The binder, a nanobody, covered a patch of a Bacillota acylphosphatase formed by one face of a helix and the loops beside it, a surface that mixes aromatic, aliphatic and positively charged side chains. All structures and binding effects described here were computed, and only experiments could confirm them.

The target sequence was: MVLRYHMLVSGLVQGVGFRYFVWQNALRLHLTGWVKNLDSGDVELEAEGPADQLDTFIKQVEKGSRFSRVEFVKVDAIEPTHSHSFEILN

The starting nanobody, numbered sequentially along its chain, was: QVQLVESGGGLVQPGGRLRLSCAASGFTSLPNGMQWYRQSPGTERELVAAILMNSPFTDYGDSVKGRFTISRDNAKTTVYLEMNSLKPEDTATYYCSAFLNGRDYWGRGTQVTVSS

Backbone model:
């Protein structure tokens, strides 16, 4: 069963390699979607794939990369778009 | 056998410039992405720059944004770091890394020293 989540990530998450970290983990888990920085300082992303892989991915995002500090993650289920790659948009 | 070899480091005066290279060899295909990190003694490694090999994405650490530029030559499986307006605070060992097939690879580093 394919699910898709929208996530908003707050904390020390820009200028620390966090988008690259997200992209690496999405690729390791064979998820598709995208990640980008927001002008607010938050990171926004969508990820699509099997529910088990998405659960793992969410935990990795909540933990964050070595150089980031994730303070809050908002997760909302959305309709799958059947995307085929994982992109960093900005 | 996978190798990442950094070169181009050295001693330079404040305000100077250097160009670092990272040549990758032994990979079965082009890495998905490559990065530059740096580390001074007693500190953690910090991100300097990142580049994806198959898209126009680049990113920079806040302390180097506007002064450093990452670029690539996919035919040579090589990335570069153009460093301008160098400051004593840029003194560090600069490491190249590559990501392919779920794995990270690291070079041995090249020393950059900015001193008068």
């Amino acid at each position: 069963m394919v699910l898709r989540y929208h996530m908003l990530v707050s904390g020390l998450v820009q200028g620390v390699g966090f988008r690259y970290f997200v992209w690496q983990n999405a690729l390791r888990l064979h998820l598709t979607g995208w990640v980008k920085n927001l002008d607010s300082g938050d990171v926004e992303l969508e990820a699509e794939g099997p529910a088990d892989q998405l659960d793992t991915f969410i935990k990795q995002v909540e933990k964050g990369s070595r150089f980031s500090r994730v303070e809050f993650v908002k997760v909302d289920a959305i309709e799958p778009t059947h995307s085929h790659s994982f992109e960093i948009l900005n | 056998q996978v190798q990442l070899v950094e070169s181009g480091g050295g001693l330079v005066q404040p305000g100077g410039r250097l160009r670092l290279s990272c040549a990758a060899s032994g990979f079965t295909s082009l890495p998905n992405g490559m990065q530059w990190y740096r580390q001074s003694p007693g500190t953690e490694r910090e991100l300097v720059a990142a580049i994806l090999m198959n898209s126009p994405f680049t990113d920079y650490g806040d302390s180097v944004k506007g002064r450093f530029t990452i670029s690539r030559d996919n035919a040579k499986t090589t990335v570069y770091l153009e460093m301008n307006s160098l400051k004593p605070e840029d003194t560090a060992t600069y490491y190249c890394s590559a990501f392919l097939n779920g794995r990270d690879y690291w070079g041995r580093g090249t020393q950059v020293t900015v001193s008068s």

At the outset, the binder's CDR1 placed N32 against the target's W23 and Q35 against its Y20. From CDR2, A50, L52 and F57 covered the target's R19, Y20, W23, I88 and N90, while D59 paired with R19. CDR3 brought F99 and D104 to the stretch of helix from W23 to R28. Each variant carried one new mutation in the binder and was compared with the reference, meaning the best design up to that point.

Here's what D104->N did to the binder: it sharply lowered predicted affinity. The CDR3 aspartate had formed a salt bridge with the target's R28 and a hydrogen bond to its Q24. Asparagine has nearly the same shape but no charge, so losing the ion pair was a plausible cause, although the variant gave no reliable pose to inspect.

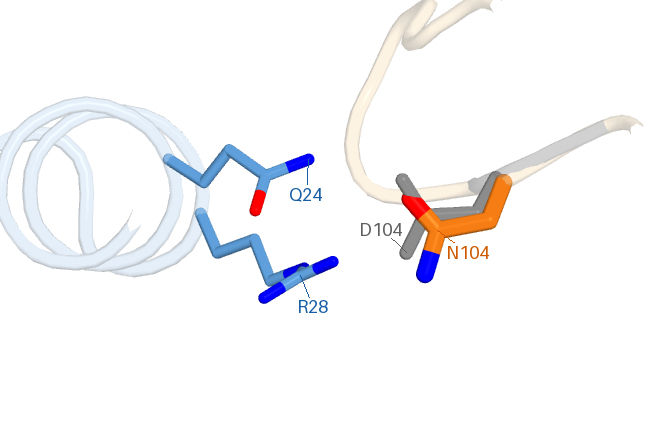
D104->N is laid onto the reference pose near target Q24 and R28, with the old side chain gray, the new one orange and target residues blue. In every panel, a dashed line is a polar contact in that particular model; the description keeps to bonds found in a majority of the models.

In simulations of the complex, the N32->I variant bound far less favorably than the reference. In CDR1, N32 had rested against the target's W23. A hydrophobic residue might seem a natural partner for tryptophan, but isoleucine branches right beside the backbone and may have fitted this loop poorly. Its placement on the target remained uncertain.

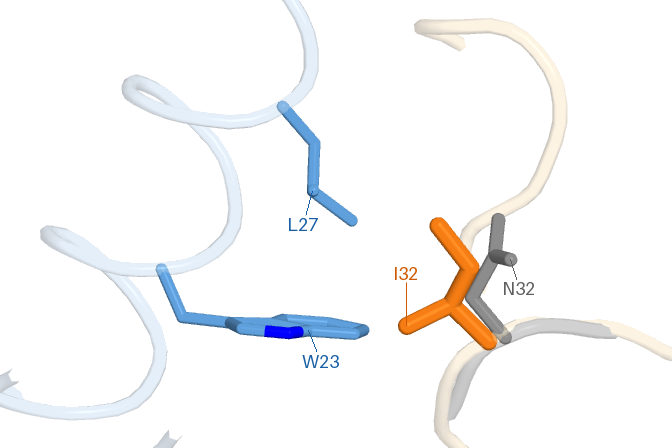
N32->I is overlaid on the reference pose beside target W23 and L27.

Carrying F99->H, the binder was predicted to attach much less firmly. F99 in CDR3 had lain across the target's W23, Q24, L27 and R28. Histidine keeps a flat ring, but a smaller and more polar one, which probably suited this largely nonpolar contact less well. No dependable model of the complex emerged.

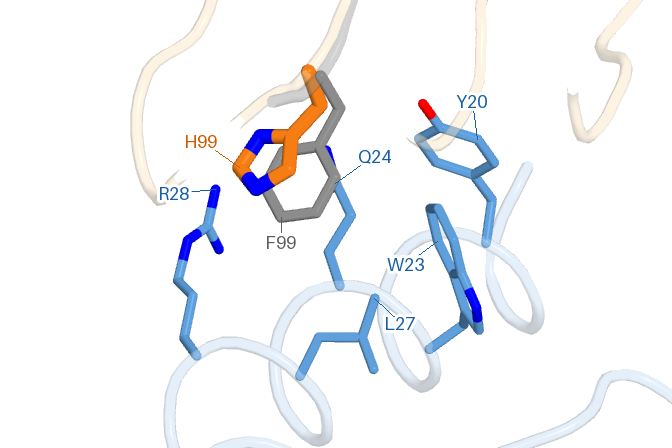
F99->H is overlaid on the reference pose with target Y20, W23, Q24, L27 and R28.

The mutation L52->F caused a steep drop in predicted affinity. This CDR2 leucine had nestled among the target's Y20, W23 and I88. Phenylalanine is also hydrophobic, but its broad, rigid ring may not have fitted the same space, and the variant could not be positioned with confidence.

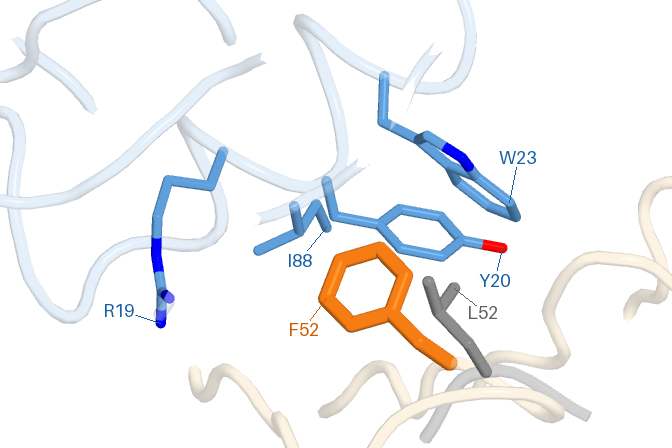
L52->F is shown with target R19, Y20, W23 and I88.

In the modelled complex, the N32->D variant bound more favorably and became the reference. Aspartate leaned on the target's W23 just as asparagine had, and elsewhere the binder's F57 gained contact with the target's Y20. A negative charge may have suited this arginine-bearing surface, but D32 formed no salt bridge, so its own contacts did not explain the gain.

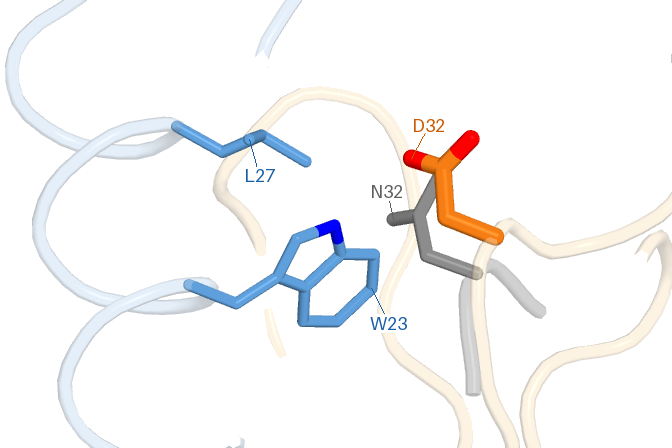
N32->D is shown beside target W23 and L27.

With F99->W added to this new reference, the binder was expected to hold the target far less firmly. Phenylalanine had covered the target's helix from W23 to R28, whereas tryptophan yielded no trustworthy pose. Its second ring may have needed more room than the site allowed.

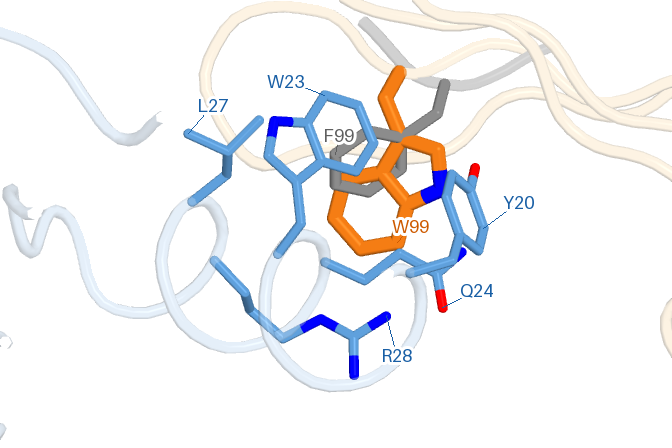
F99->W is shown with target Y20, W23, Q24, L27 and R28.

Here's what G33->M did: it greatly reduced predicted affinity. The CDR1 glycine had only grazed the target's Y20 and W23. Glycine has no side chain, and a long methionine in its place may have crowded those rings, though the complex was too uncertain to show this.

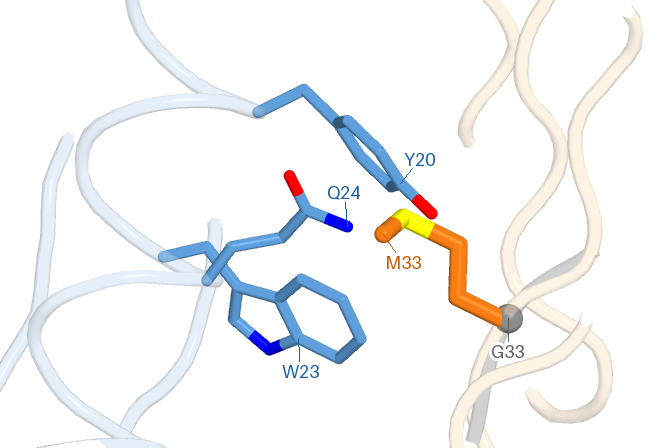
G33->M is laid onto the reference pose near target Y20, W23 and Q24.

In simulations, the F57->L variant bound much less favorably than the reference. The CDR2 phenylalanine had spanned the target's R19, Y20 and I88. Leucine remains hydrophobic but lacks the wide, flat face that probably let one residue reach all three. No convincing binding arrangement was found.

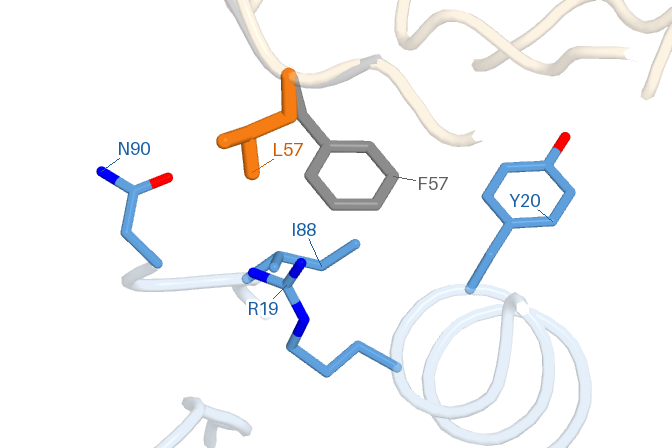
F57->L is laid onto the reference pose with target R19, Y20, I88 and N90.

Carrying D59->Y, the binder was predicted to attach more firmly, and this mutation joined D32 in the reference. By this stage, D59 in CDR2 was making a hydrogen bond to the backbone of the target's G17, in place of its initial salt bridge. Tyrosine instead lay against V16 and G17, where the absence of a glycine side chain may have let the ring approach closely.

The binder's framework residue L47 also gained contact with the target's Y20, while its E46 and F57 lost contact with the target's F67 and R19, respectively. The new packing apparently outweighed those losses.

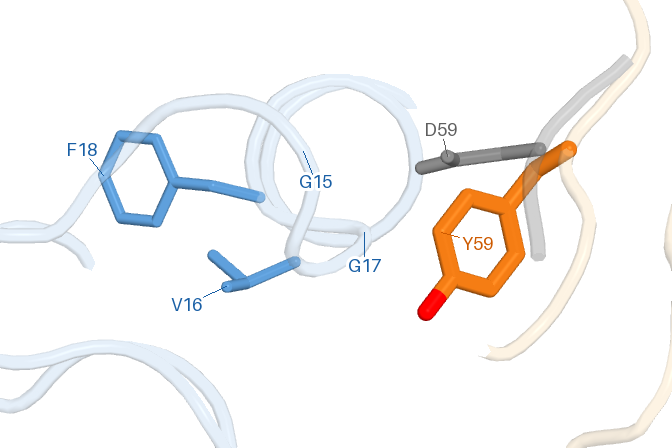
D59->Y is shown against target G15, V16, G17 and F18.

The mutation L52->E lowered predicted affinity drastically. Leucine had sat among the target's Y20, W23 and I88, and glutamate left no reliable pose. Burying a carboxylate there would mean stripping away its water without offering a positive partner, a likely reason for the loss.

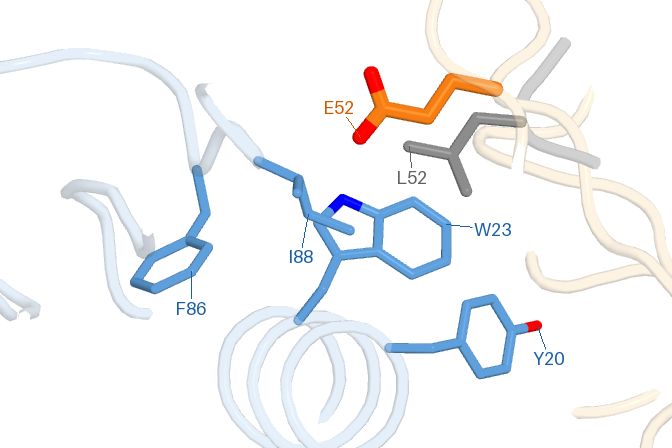
L52->E is shown with target Y20, W23, F86 and I88.

In the computed complex, the F57->R variant bound far less favorably. Phenylalanine had been touching the target's Y20 and I88. Arginine gave up Y20, lay along I88 and N90, and made hydrogen bonds to the backbone of I88 and L89. The binder's L52 also lost I88, and its D32 lost a contact it had acquired with the target's L27. The new hydrogen bonds seemed a poor exchange for the aromatic packing.

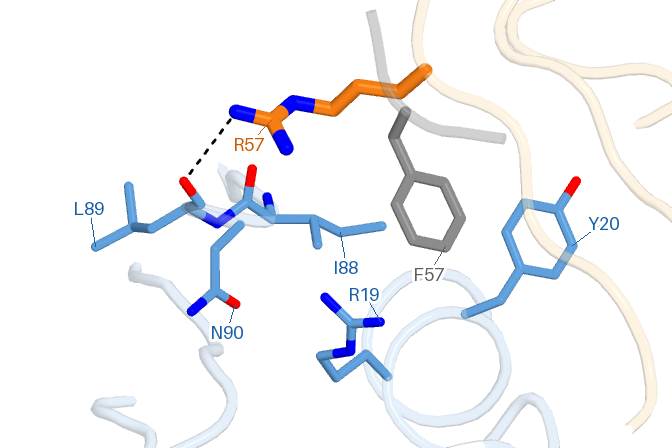
F57->R is shown with target R19, Y20, I88, L89 and N90.

With F99->N, the binder was expected to attach less firmly. Asparagine stayed against the target's W23 and added a hydrogen bond to Y20, but no longer reached Q24, L27 or R28. That bond may have softened the loss, which was milder than with histidine or tryptophan, but it did not replace the ring's coverage.

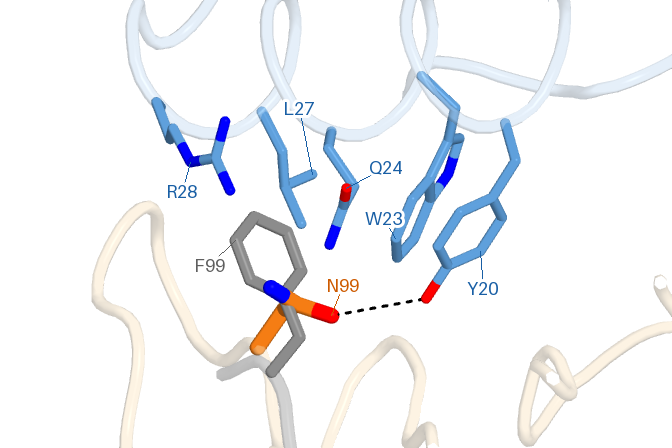
F99->N is shown with target Y20, W23, Q24, L27 and R28.

Here's what Q35->L did to the binder: it cut predicted affinity severely. In the reference, this CDR1 glutamine both packed against the target's Y20 and formed a hydrogen bond with it. Leucine kept only the packing, while the binder's L47 lost Y20 and its D32 lost L27. The amide probably satisfied the tyrosine's polar side and helped align the neighboring contacts.

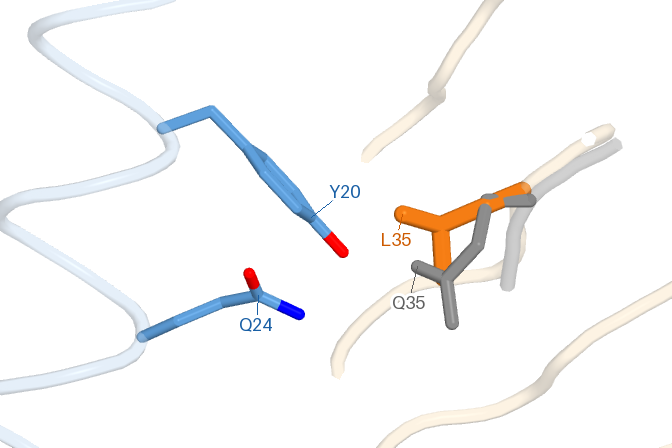
Q35->L is shown near target Y20 and Q24.

In simulations, the D104->E variant bound much less favorably than the reference. Both acids formed a salt bridge with the target's R28, but with glutamate the binder sat differently on the target. One extra methylene may have been enough to displace it. Together with the asparagine result, this suggested that both charge and length mattered.

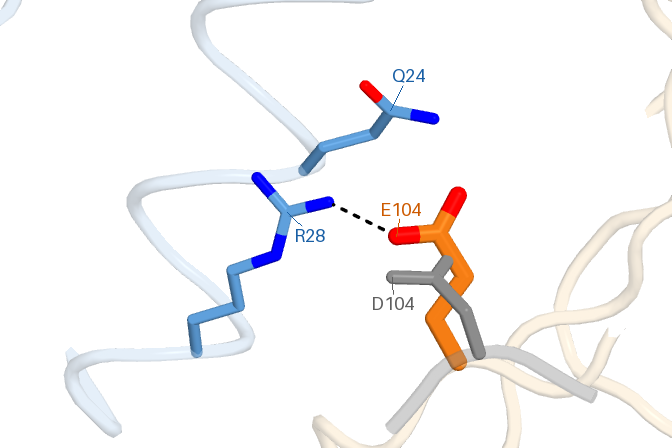
D104->E is shown beside target Q24 and R28.

Carrying L52->S, the binder was predicted to attach far less firmly. Where leucine had met the target's Y20, W23 and I88, serine merely brushed W23, probably leaving a gap. With larger, charged and smaller replacements all faring poorly, this position appeared to need a medium-sized hydrophobic side chain.

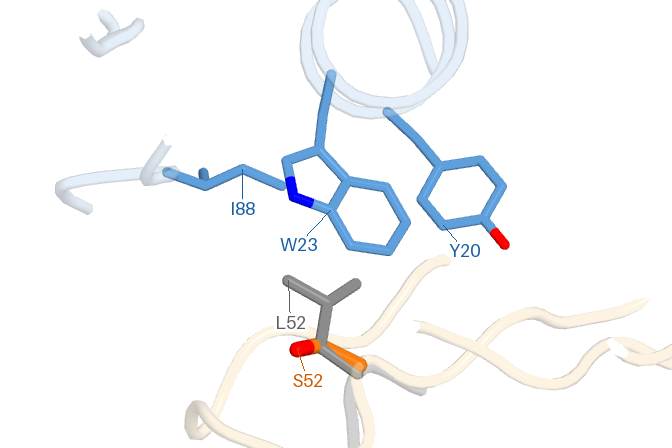
L52->S is shown with target Y20, W23 and I88.

The mutation F99->Y brought a large fall in predicted affinity. Tyrosine kept phenylalanine's contacts with the target's W23, Q24 and R28 and added hydrogen bonds to the last two. However, it lost L27, and the binder's L52 lost Y20. Accommodating the hydroxyl may have pulled the ring out of position, so that extra hydrogen bonds again came at the expense of packing.

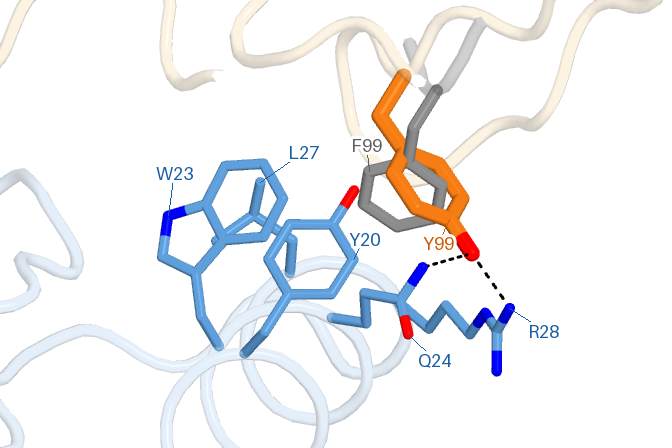
F99->Y is shown with target Y20, W23, Q24, L27 and R28.

In the modelled complex, the G33->A variant bound more favorably and became the reference, retaining D32 and Y59. Glycine had made only glancing contact with the target's W23, whereas alanine packed against both Y20 and W23. Its methyl group seemed to fill a small space that had been too tight for methionine.

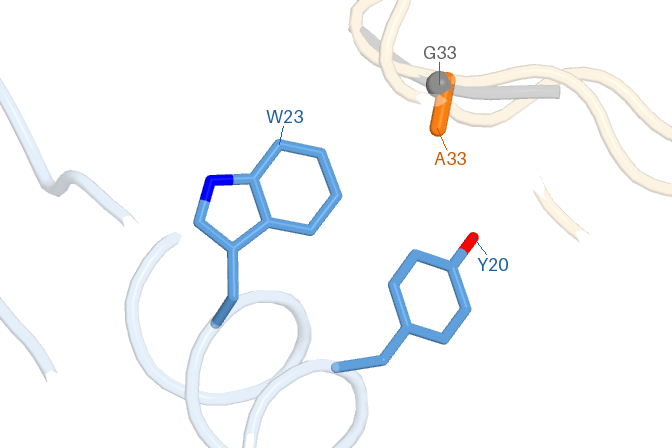
G33->A is shown beside target Y20 and W23.

With D32->T, the binder was expected to attach much less firmly, so aspartate stayed. D32 had been resting on the target's W23 and L27, and threonine kept only W23. Like isoleucine, threonine is uncharged and branches next to the backbone. That shape may have been the shared problem, since asparagine was also uncharged yet had been tolerated.

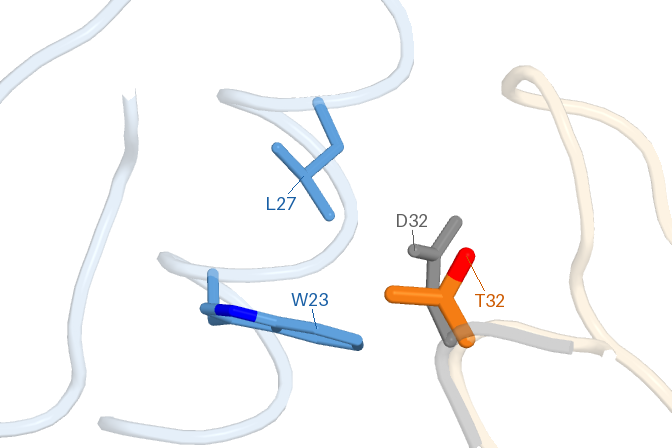
D32->T is shown beside target W23 and L27.

The best design overall combined N32->D, G33->A and D59->Y. It was predicted to bind far more favorably than the starting nanobody, with a confidently modelled interface.

Its sequence was: QVQLVESGGGLVQPGGRLRLSCAASGFTSLPDAMQWYRQSPGTERELVAAILMNSPFTYYGDSVKGRFTISRDNAKTTVYLEMNSLKPEDTATYYCSAFLNGRDYWGRGTQVTVSS

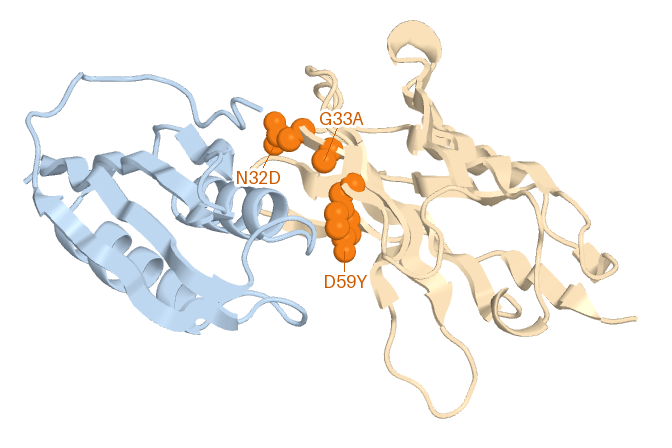
The whole final complex is shown with the target pale blue, the binder pale orange and the side chains that differ from the start as orange spheres.

The predictions favored a binder that fitted closely around the target's Y20 and W23. On the binder, that meant a small alanine at 33 and a leucine at 52 touching both rings, a glutamine at 35 hydrogen-bonding to Y20, and an aspartate at 32 against W23 and L27. Aromatic residues extended the interface, with F57 on the target's Y20 and I88, Y59 on its V16 and G17, and F99 along its helix. The short acid D104 was the preferred partner for the target's R28. The binder's L47 and A50 also touched Y20, and its framework E44 paired with the target's R66, but these positions were never varied.

The predictions argued against bulky side chains at binder positions 33 and 52, polar ones at 52, branching beside the backbone at 32, removing the amide at 35, and neutralizing or lengthening the acid at 104. At 57 and 99, they favored keeping phenylalanine over every replacement tried, even those that offered new hydrogen bonds.